The starting design is a 72-residue, three-helix minibinder set against an ArsR family transcriptional regulator from Desulfobotulus, or possibly one domain of it.

Target sequence: MEKLLAITKALSDANRLRVLMALTERPHLCACHLTEMLGVTGATVSRHMGLLRQAGLVDARKCGKWTHYTLCTGNLKTDTILSWMQVHMPENEVIRADREFIRNRVPEKMACEEGVCASF

Starting design: MEELAALFPEGAGSDRERVALRRLADRLVRLIRFFARNLSSSSSDSSRTLRRLQESFDEQLEEVERIIREDQ

In silico complex, binder last:
Amino acid sequence: MEKLLAITKALSDANRLRVLMALTERPHLCACHLTEMLGVTGATVSRHMGLLRQAGLVDARKCGKWTHYTLCTGNLKTDTILSWMQVHMPENEVIRADREFIRNRVPEKMACEEGVCASF
Amino acid sequence: MEELAALFPEGAGSDRERVALRRLADRLVRLIRFFARNLSSSSSDSSRTLRRLQESFDEQLEEVERIIREDQ
């Protein structure tokens, strides 16, 4: 029950939904990209990602001085939530802009496992 | 579509907990649909509607938290 409660809390914010939709476009985003995409502070991004981690929707990993975030896929609940979001969050102006921002600034492959975040 | 209902296992928790979580999920769906339609809007009508939907969700969230504490 508490995990389901955490999931419903995590999904109740427009900016957290934007983050999840962006992670469907590129499965590896750093905190700096999220700060710029959302137009909010790094502290605000950290708080949002904490709620998404508590719900089991994203993982965080340090890569050099940057924190990187990925979707927790391969879980039935997470996969169901992501599928539902893609159906019910169609491309509107904001989601389209978020995805274009991510496509233009984030490589499809991050270099984190090489010990260098050179995606910039 | 009822894919969010799949988040609530049929045999988990008390009947009170399941009913309360179903109500919370319904209010979440209303919020998400509002976000999908209105992410770029800043009109006073949209802001007022968002506030009402958010308050409705928050109230039910508090109710679910209360029920879970009482049942533990």
């Amino acid at each position: 029950m508490e995990k389901l409660l955490a999931i419903t809390k995590a999904l109740s914010d427009a900016n957290r939904l934007r983050v999840l939709m962006a992670l469907t476009e590129r499965p590896h985003l750093c905190a700096c990209h999220l700060t710029e995409m959302l137009g909010v502070t790094g502290a605000t991004v950290s708080r949002h990602m904490g709620l998404l981690r508590q719900a089991g929707l994203v993982d965080a990993r340090k890569c050099g001085k940057w924190t990187h975030y990925t979707l927790c896929t391969g879980n039935l609940k997470t996969d169901t939530i992501l599928s539902w979001m893609q159906v019910h969050m169609p491309e509107n102006e904001v989601i389209r802009a978020d995805r274009e921002f991510i496509r233009n600034r984030v490589p499809e492959k991050m270099a984190c496992e090489e010990g260098v975040c050179a995606s910039f | 579509m009822e894919e969010l209902a799949a988040l609530f296992p049929e045999g988990a928790g008390s009947d009170r907990e399941r009913v309360a979580l179903r109500r919370l999920a319904d209010r979440l769906v209303r919020l998400i649909r509002f976000f999908a339609r209105n992410l770029s809007s800043s009109s006073s009508d949209s802001s007022r509607t968002l506030r009402r939907l958010q308050e409705s969700f928050d109230e039910q969230l508090e109710e679910v938290e209360r029920i879970i504490r009482e049942d533990q």

The binder's second helix supplies most of the interface. Its Leu28, Ile32 and Phe35 cover a surface formed by target Thr8, Leu11, Ser12, Leu17 and Trp84. On one flank, the first helix reaches target Leu4 and Ile81; on the other, the third lies along target Leu5, Thr8 and Lys9. All structures and binding effects described here are model predictions, not experimental findings. Mutations always refer to the binder.

The first trial combines E2D, L7M and I68V, and this variant and the starting design are predicted to bind about equally. Met7 keeps target Ile81 but lets go of Lys77, Val68 settles against target Met1, and Asp2 makes no lasting contact. The starting design remains the current lead.

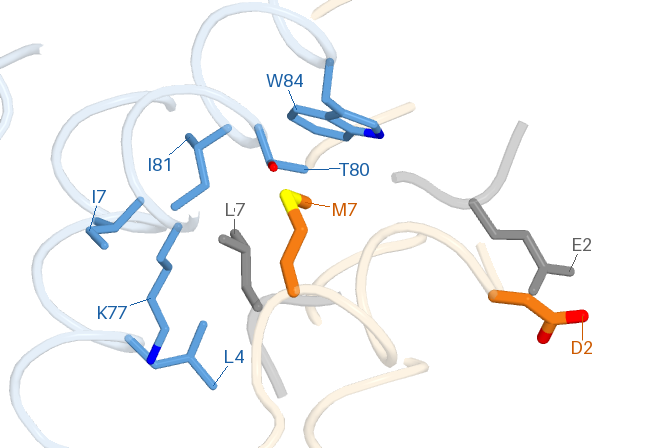
L7M and E2D near target Lys77, Ile81 and Trp84, with old side chains gray, new ones orange and target residues blue. The close-ups each come from a single predicted structure, whose polar contacts are dashed; a bond that most other predictions lack is treated as absent in the text.

Computed for L7M, I32M and F57K: much weaker binding. The model cannot place this variant reliably, so there are no new contacts to read. Lysine puts a charge where Phe57 covered target Thr8 and Ser12, but its share of the loss is unknown.

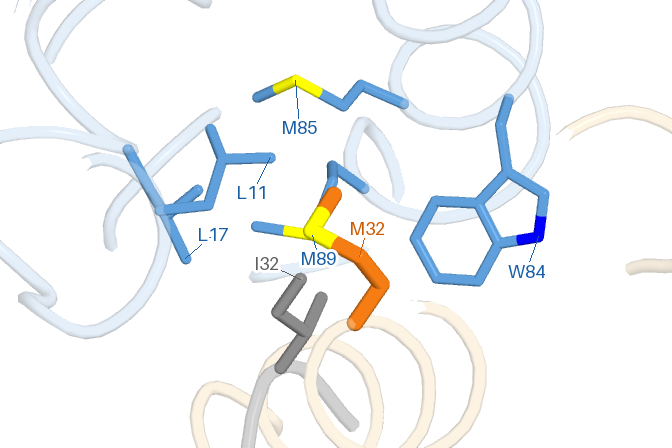
I32M beside target Leu11, Leu17 and Trp84.

Changing I32M, R37A and S40G together is predicted to help binding. Met32 keeps target Leu17 and Trp84 and adds Leu11, suggesting that a long, flexible side chain suits this hydrophobic patch. Ala37 and Gly40 only graze the target, although their effects are not separated from that of Met32. All three mutations enter the current lead.

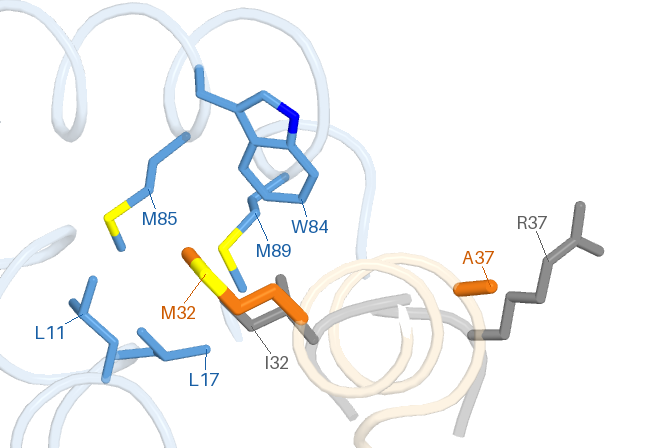
I32M and R37A, with target Leu11, Leu17 and Trp84.

E2D, E3P and L7M give a better predicted binder and are carried forward. Pro3 gives up the glutamate's hydrogen bond to target Trp84, Asp2 brushes that ring, and Met7 rests on target Ile81. These contacts do not explain the gain; proline may help by stiffening the start of the chain.

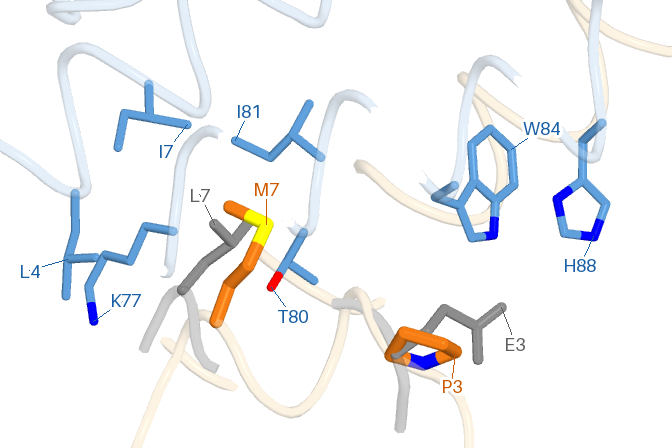
L7M and E3P near target Thr80, Ile81 and Trp84.

With A36L, F57L and V64A, the variant is expected to bind far more weakly than the current lead. Leu36 touches target Met89 but loses the alanine's contact with His88 and its backbone hydrogen bond to Asn92, perhaps because its bulk shifts the helix. Leu57 no longer reaches target Ser12, and Ala64 scarcely meets target Leu5.

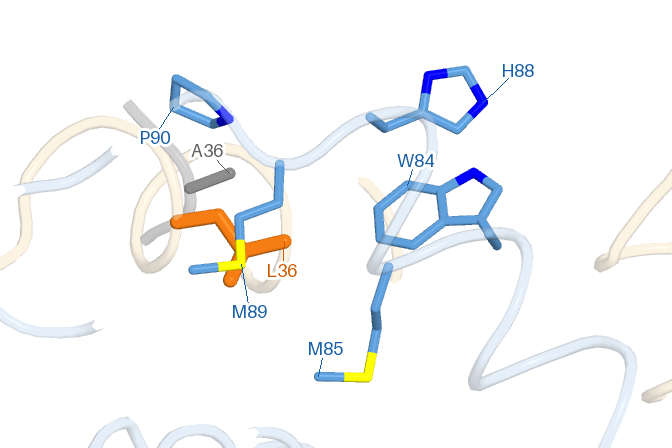
A36L beside target His88 and Met89.

For L4E, L31F, R33Y and A36V, the model computes much weaker binding and finds no dependable arrangement. Glutamate replaces a leucine that lay against target Ile81 and Trp84, while positions 31 and 36 grow where the helix runs close to the target. Either charge or crowding could be responsible.

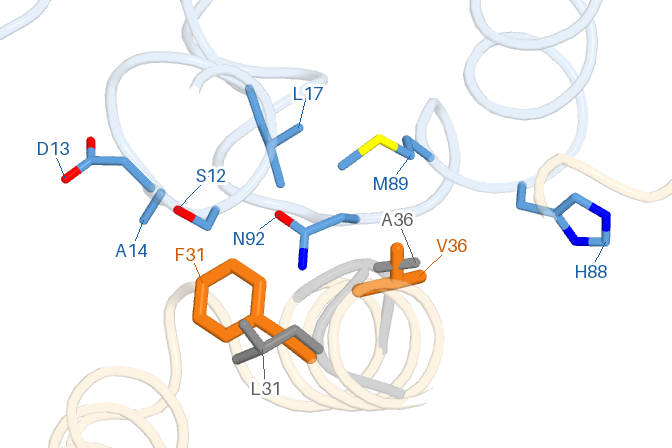
A36V and L31F, with target Ser12, Leu17, His88 and Asn92.

The L24D, L28Y and N38H changes are predicted to hurt binding badly, leaving the binder's placement uncertain. Both leucines lay against target Thr8, and Leu28 also met Leu11 and Ser12. Burying an aspartate costs it its surrounding water, and a tyrosine may be too large here.

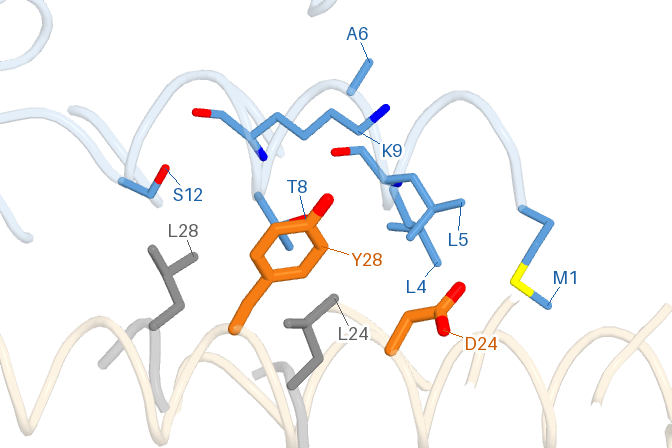
L28Y and L24D near target Thr8 and Ser12, with the variant laid onto the earlier design's pose.

R30A, R33A and F57K bring essentially no change in predicted binding, and the current lead stays. Position 30 is outside the interface, and Ala33 still meets target Trp84. Lys57 keeps target Thr8 but loses Ser12, whose backbone gains a hydrogen bond from binder Gln54, possibly in compensation.

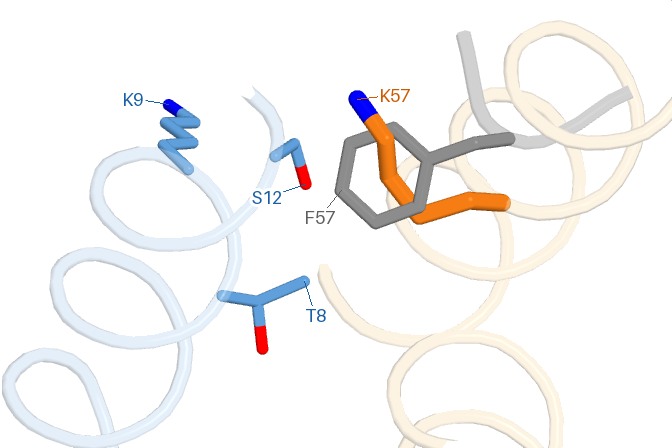
F57K beside target Thr8, Lys9 and Ser12.

The variant carrying M7Y, M32Y, F57Y and I68F is modelled to bind far more weakly than the current lead. Yet the rings reach widely: Tyr32 hydrogen-bonds to the backbone of target Met85, and Tyr57 to that of Thr8 and Lys9. Tyr32 does lose target Leu11, and binder Val64 leaves target Leu5. More contact need not mean a better fit.

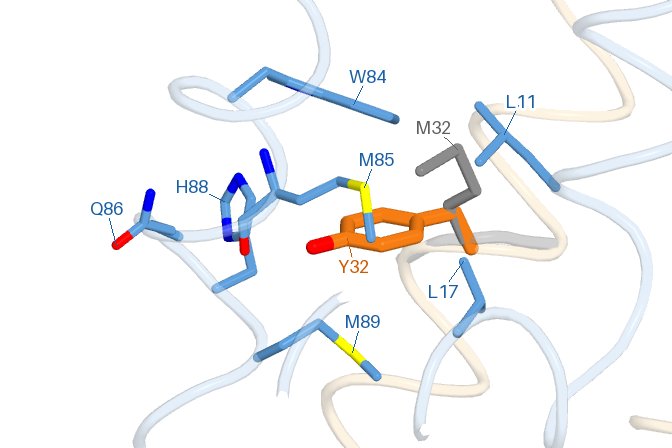
M32Y among target Leu11, Trp84, Met85 and His88.

Computed for E17P, L31R and L61M: a large drop in binding. Arg31 trades nonpolar contact with target Ser12 for a hydrogen bond to its backbone, while Met61 stays against target Lys9. Pro17 nearly loses target Met1 and, lacking a backbone NH, may disturb the second helix.

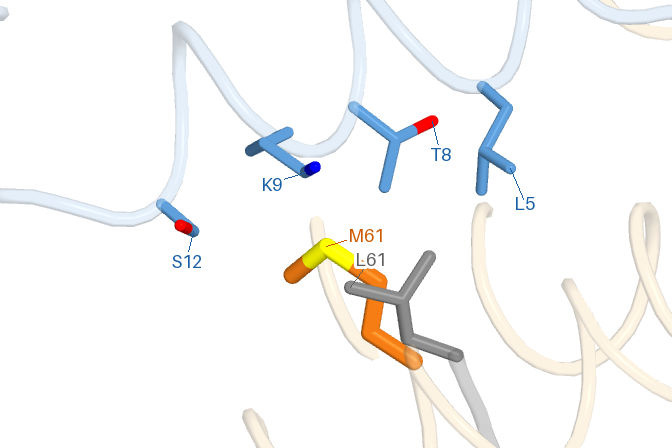
L61M near target Leu5 and Lys9.

Introducing M7L, F8I and L28V is predicted to help binding, and all three join the current lead. Leu7 moves from target Ile81 to Leu4, Ile7 and Lys77, while Ile8 only skims target Leu4. Val28 retains target Thr8, Leu11 and Ser12 with less bulk, which may let the helix sit more comfortably.

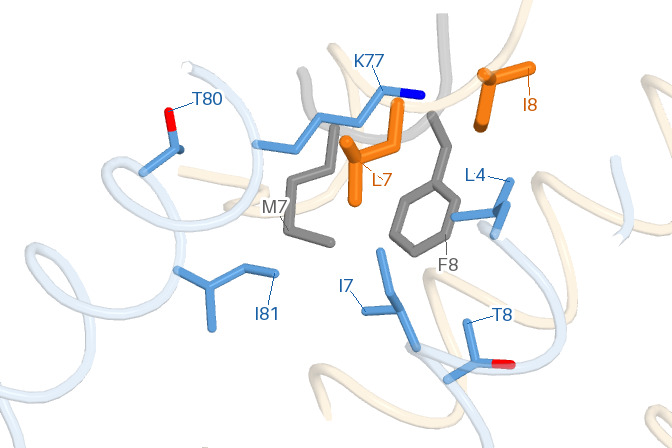
M7L and F8I near target Leu4, Ile7, Lys77 and Ile81.

L7M, V28Y, L39Y and F57L make a far worse predicted binder. Met7 and Tyr39 keep their predecessors' partners, but Tyr28 loses target Thr8 and Ser12, and binder Leu57 and Leu31 also leave Ser12. A ring at position 28 may be prying this part of the interface open.

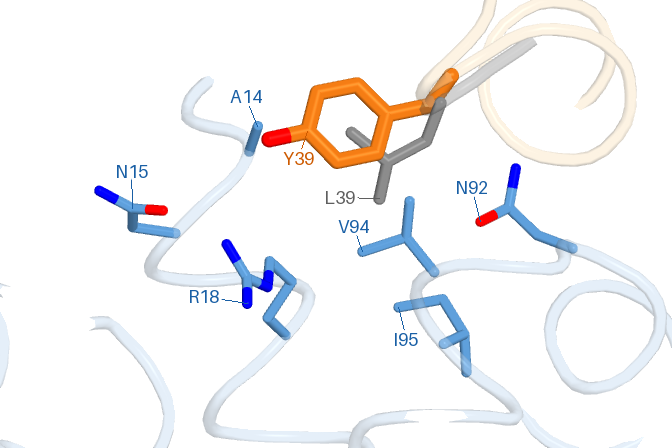
L39Y beside target Ala14, Arg18, Asn92 and Val94.

With E17V, M32V, N38Q and L61R, the variant is expected to fall far below the current lead in binding. Arg61 brings a positive charge close to target Lys9, where repulsion is likely. The shorter Val32 touches target Leu17 and Trp84 but no longer Leu11. Val17 keeps target Met1, and Gln38 has no steady partner.

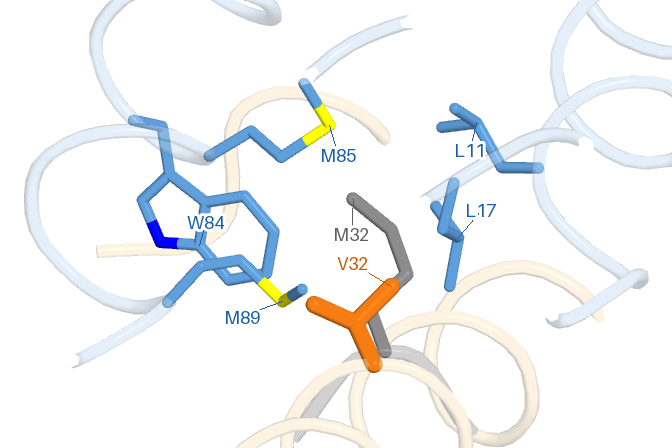
M32V with target Leu11, Leu17 and Trp84.

For L39R, F57K and L61M, computed binding is much weaker. Arg39 forms a salt bridge with target Glu93 but abandons Arg18 and Val94, and the backbone hydrogen bonds from binder positions 36 and 39 to target Asn92 disappear. An exposed ion pair probably cannot repay these losses. Lys57 also slips off target Thr8, which Met61 picks up.

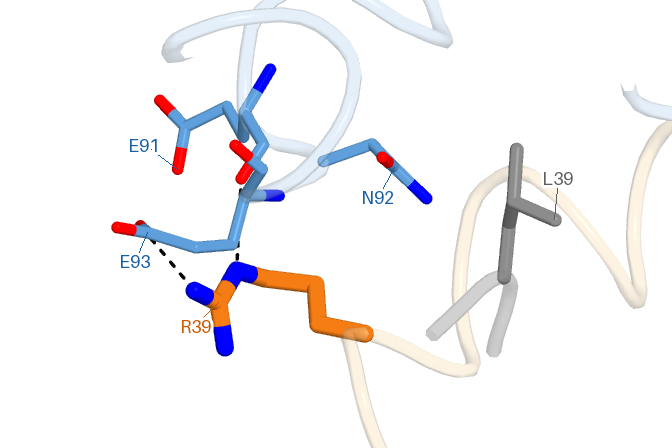
L39R near target Asn92 and Glu93, with the old binder laid onto the new pose.

The L7M, G11A, G13E and I68V changes are predicted to improve binding and are carried forward. Met7 keeps the leucine's partners, Ala11 adds target Leu4, Val68 meets target Met1, and Glu13 has no lasting contact. Binder Glu10 gains a salt bridge to target Lys77, and the backbone of binder Met1 hydrogen-bonds to target Trp84. Replacing the glycines may steady this region, since alanine in particular favors a helix.

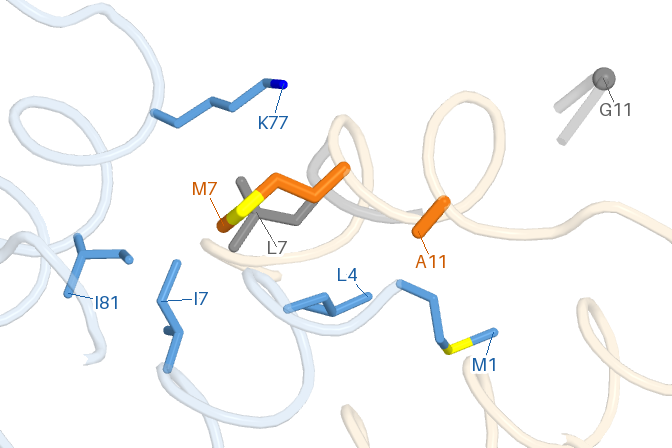
L7M and G11A near target Leu4, Ile7 and Lys77.

R33A, Q54S and F57K yield a far worse predicted binder, with no trustworthy placement. R33A and F57K were tolerated earlier, when Gln54 bonded to the backbone of target Ser12. Serine may be too short to offer that support, although the current lead has also changed since then.

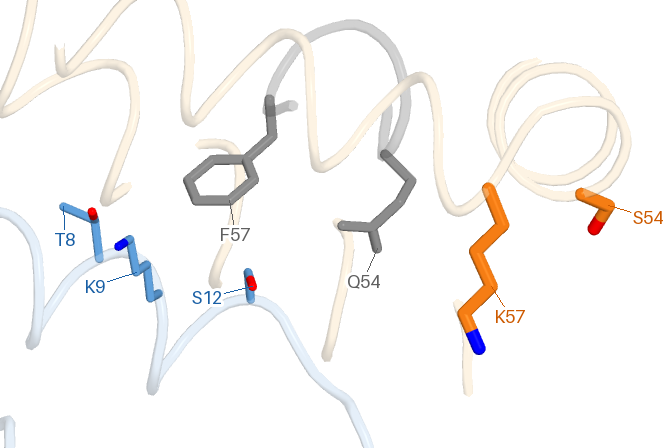
F57K and Q54S near target Thr8 and Ser12, with the variant laid onto the earlier design's pose.

The I8L, F35N and L50V variant is modelled to bind far more weakly than the current lead. Phe35 spanned target Ser12, Asp13, Ala14 and Leu17 and made a backbone hydrogen bond to Asn92; the small, polar Asn35 keeps only Ala14. Positions 8 and 50 have little or no target contact either way, so the missing ring is the likeliest cause.

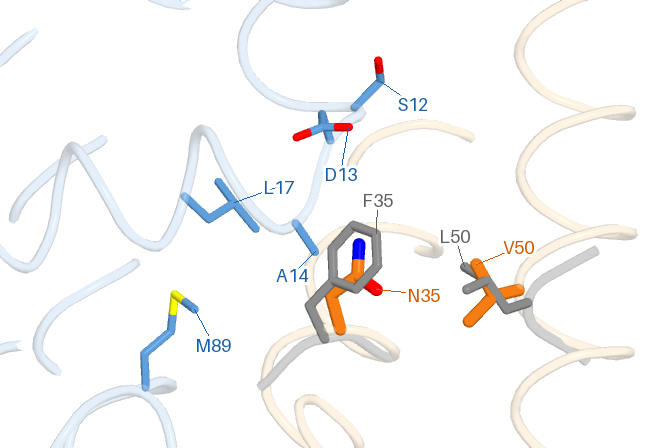
F35N and L50V, with target Ser12, Asp13, Ala14 and Leu17.

Computed for M1F, M7A and V64L: weaker binding. The short Ala7 no longer reaches target Ile7, and Phe1 rests on target Ser83 and Trp84 without the former backbone hydrogen bond. Binder Phe35 also loses its bond to target Asn92. Leu64 adds target Met1, apparently without making up the difference.

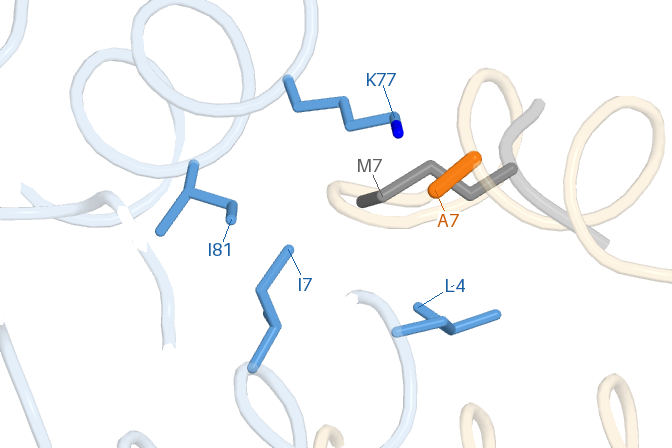
M7A near target Leu4, Ile7 and Lys77.

Changing L24K, R33Y, F35L and V68I is predicted to hurt binding severely, and the model cannot settle the complex with confidence. Lys24 puts a charge where leucine covered target Thr8, and Leu35 lacks the breadth of the phenylalanine ring. Both are plausible causes, but neither is isolated.

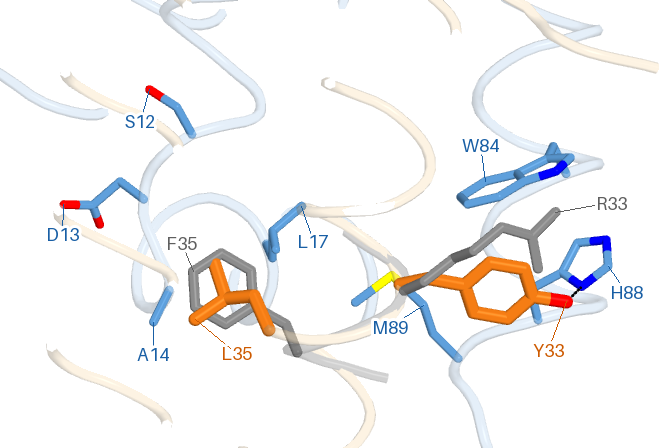
F35L and R33Y, with target Ser12, Leu17 and Trp84.

The best design is therefore the one that gained L7M, G11A, G13E and I68V, and it also carries E2D, E3P, F8I, L28V, I32M, R37A and S40G. It is predicted to bind far better than the starting design, with a confidently modelled interface.

Final design: MDPLAAMIPEAAESDRERVALRRLADRVVRLMRFFAANLGSSSSDSSRTLRRLQESFDEQLEEVERIVREDQ

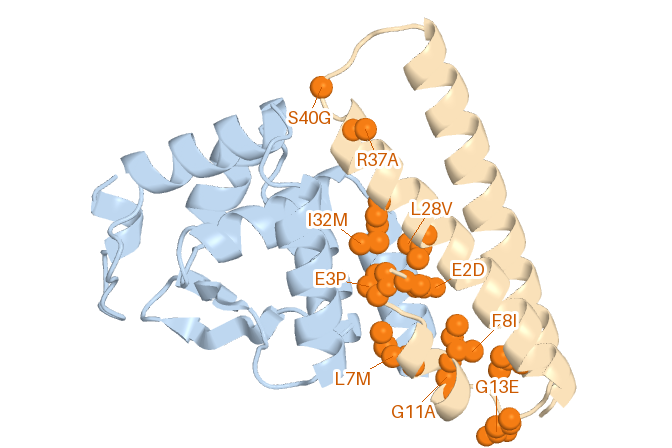
The whole final complex, with the target pale blue, the binder pale orange and side chains that differ from the start as orange spheres.

The predictions favor a closely fitted, mostly hydrophobic second helix, though the mutations came in groups and individual preferences remain inferences. On the binder, that means leucine at 24 and 31 and a compact valine at 28 over target Thr8 and Ser12, methionine at 32 between target Leu11, Leu17 and Trp84, and phenylalanine at 35 across target Ser12 to Leu17. Alanine at 36 and leucine at 39 go with backbone hydrogen bonds to target Asn92.

On the flanks, the predictions favor methionine or leucine at binder position 7 and alanine at 11 against target Leu4, with Glu10 and Glu65 pairing with target Lys77 and Lys9. Phenylalanine is the safest choice at 57, where lysine was tolerated only once. They argue against bulky residues at 28 and 36, smaller ones at 35, charges at 24, 31 and 39, and a positive side chain at 61, next to target Lys9.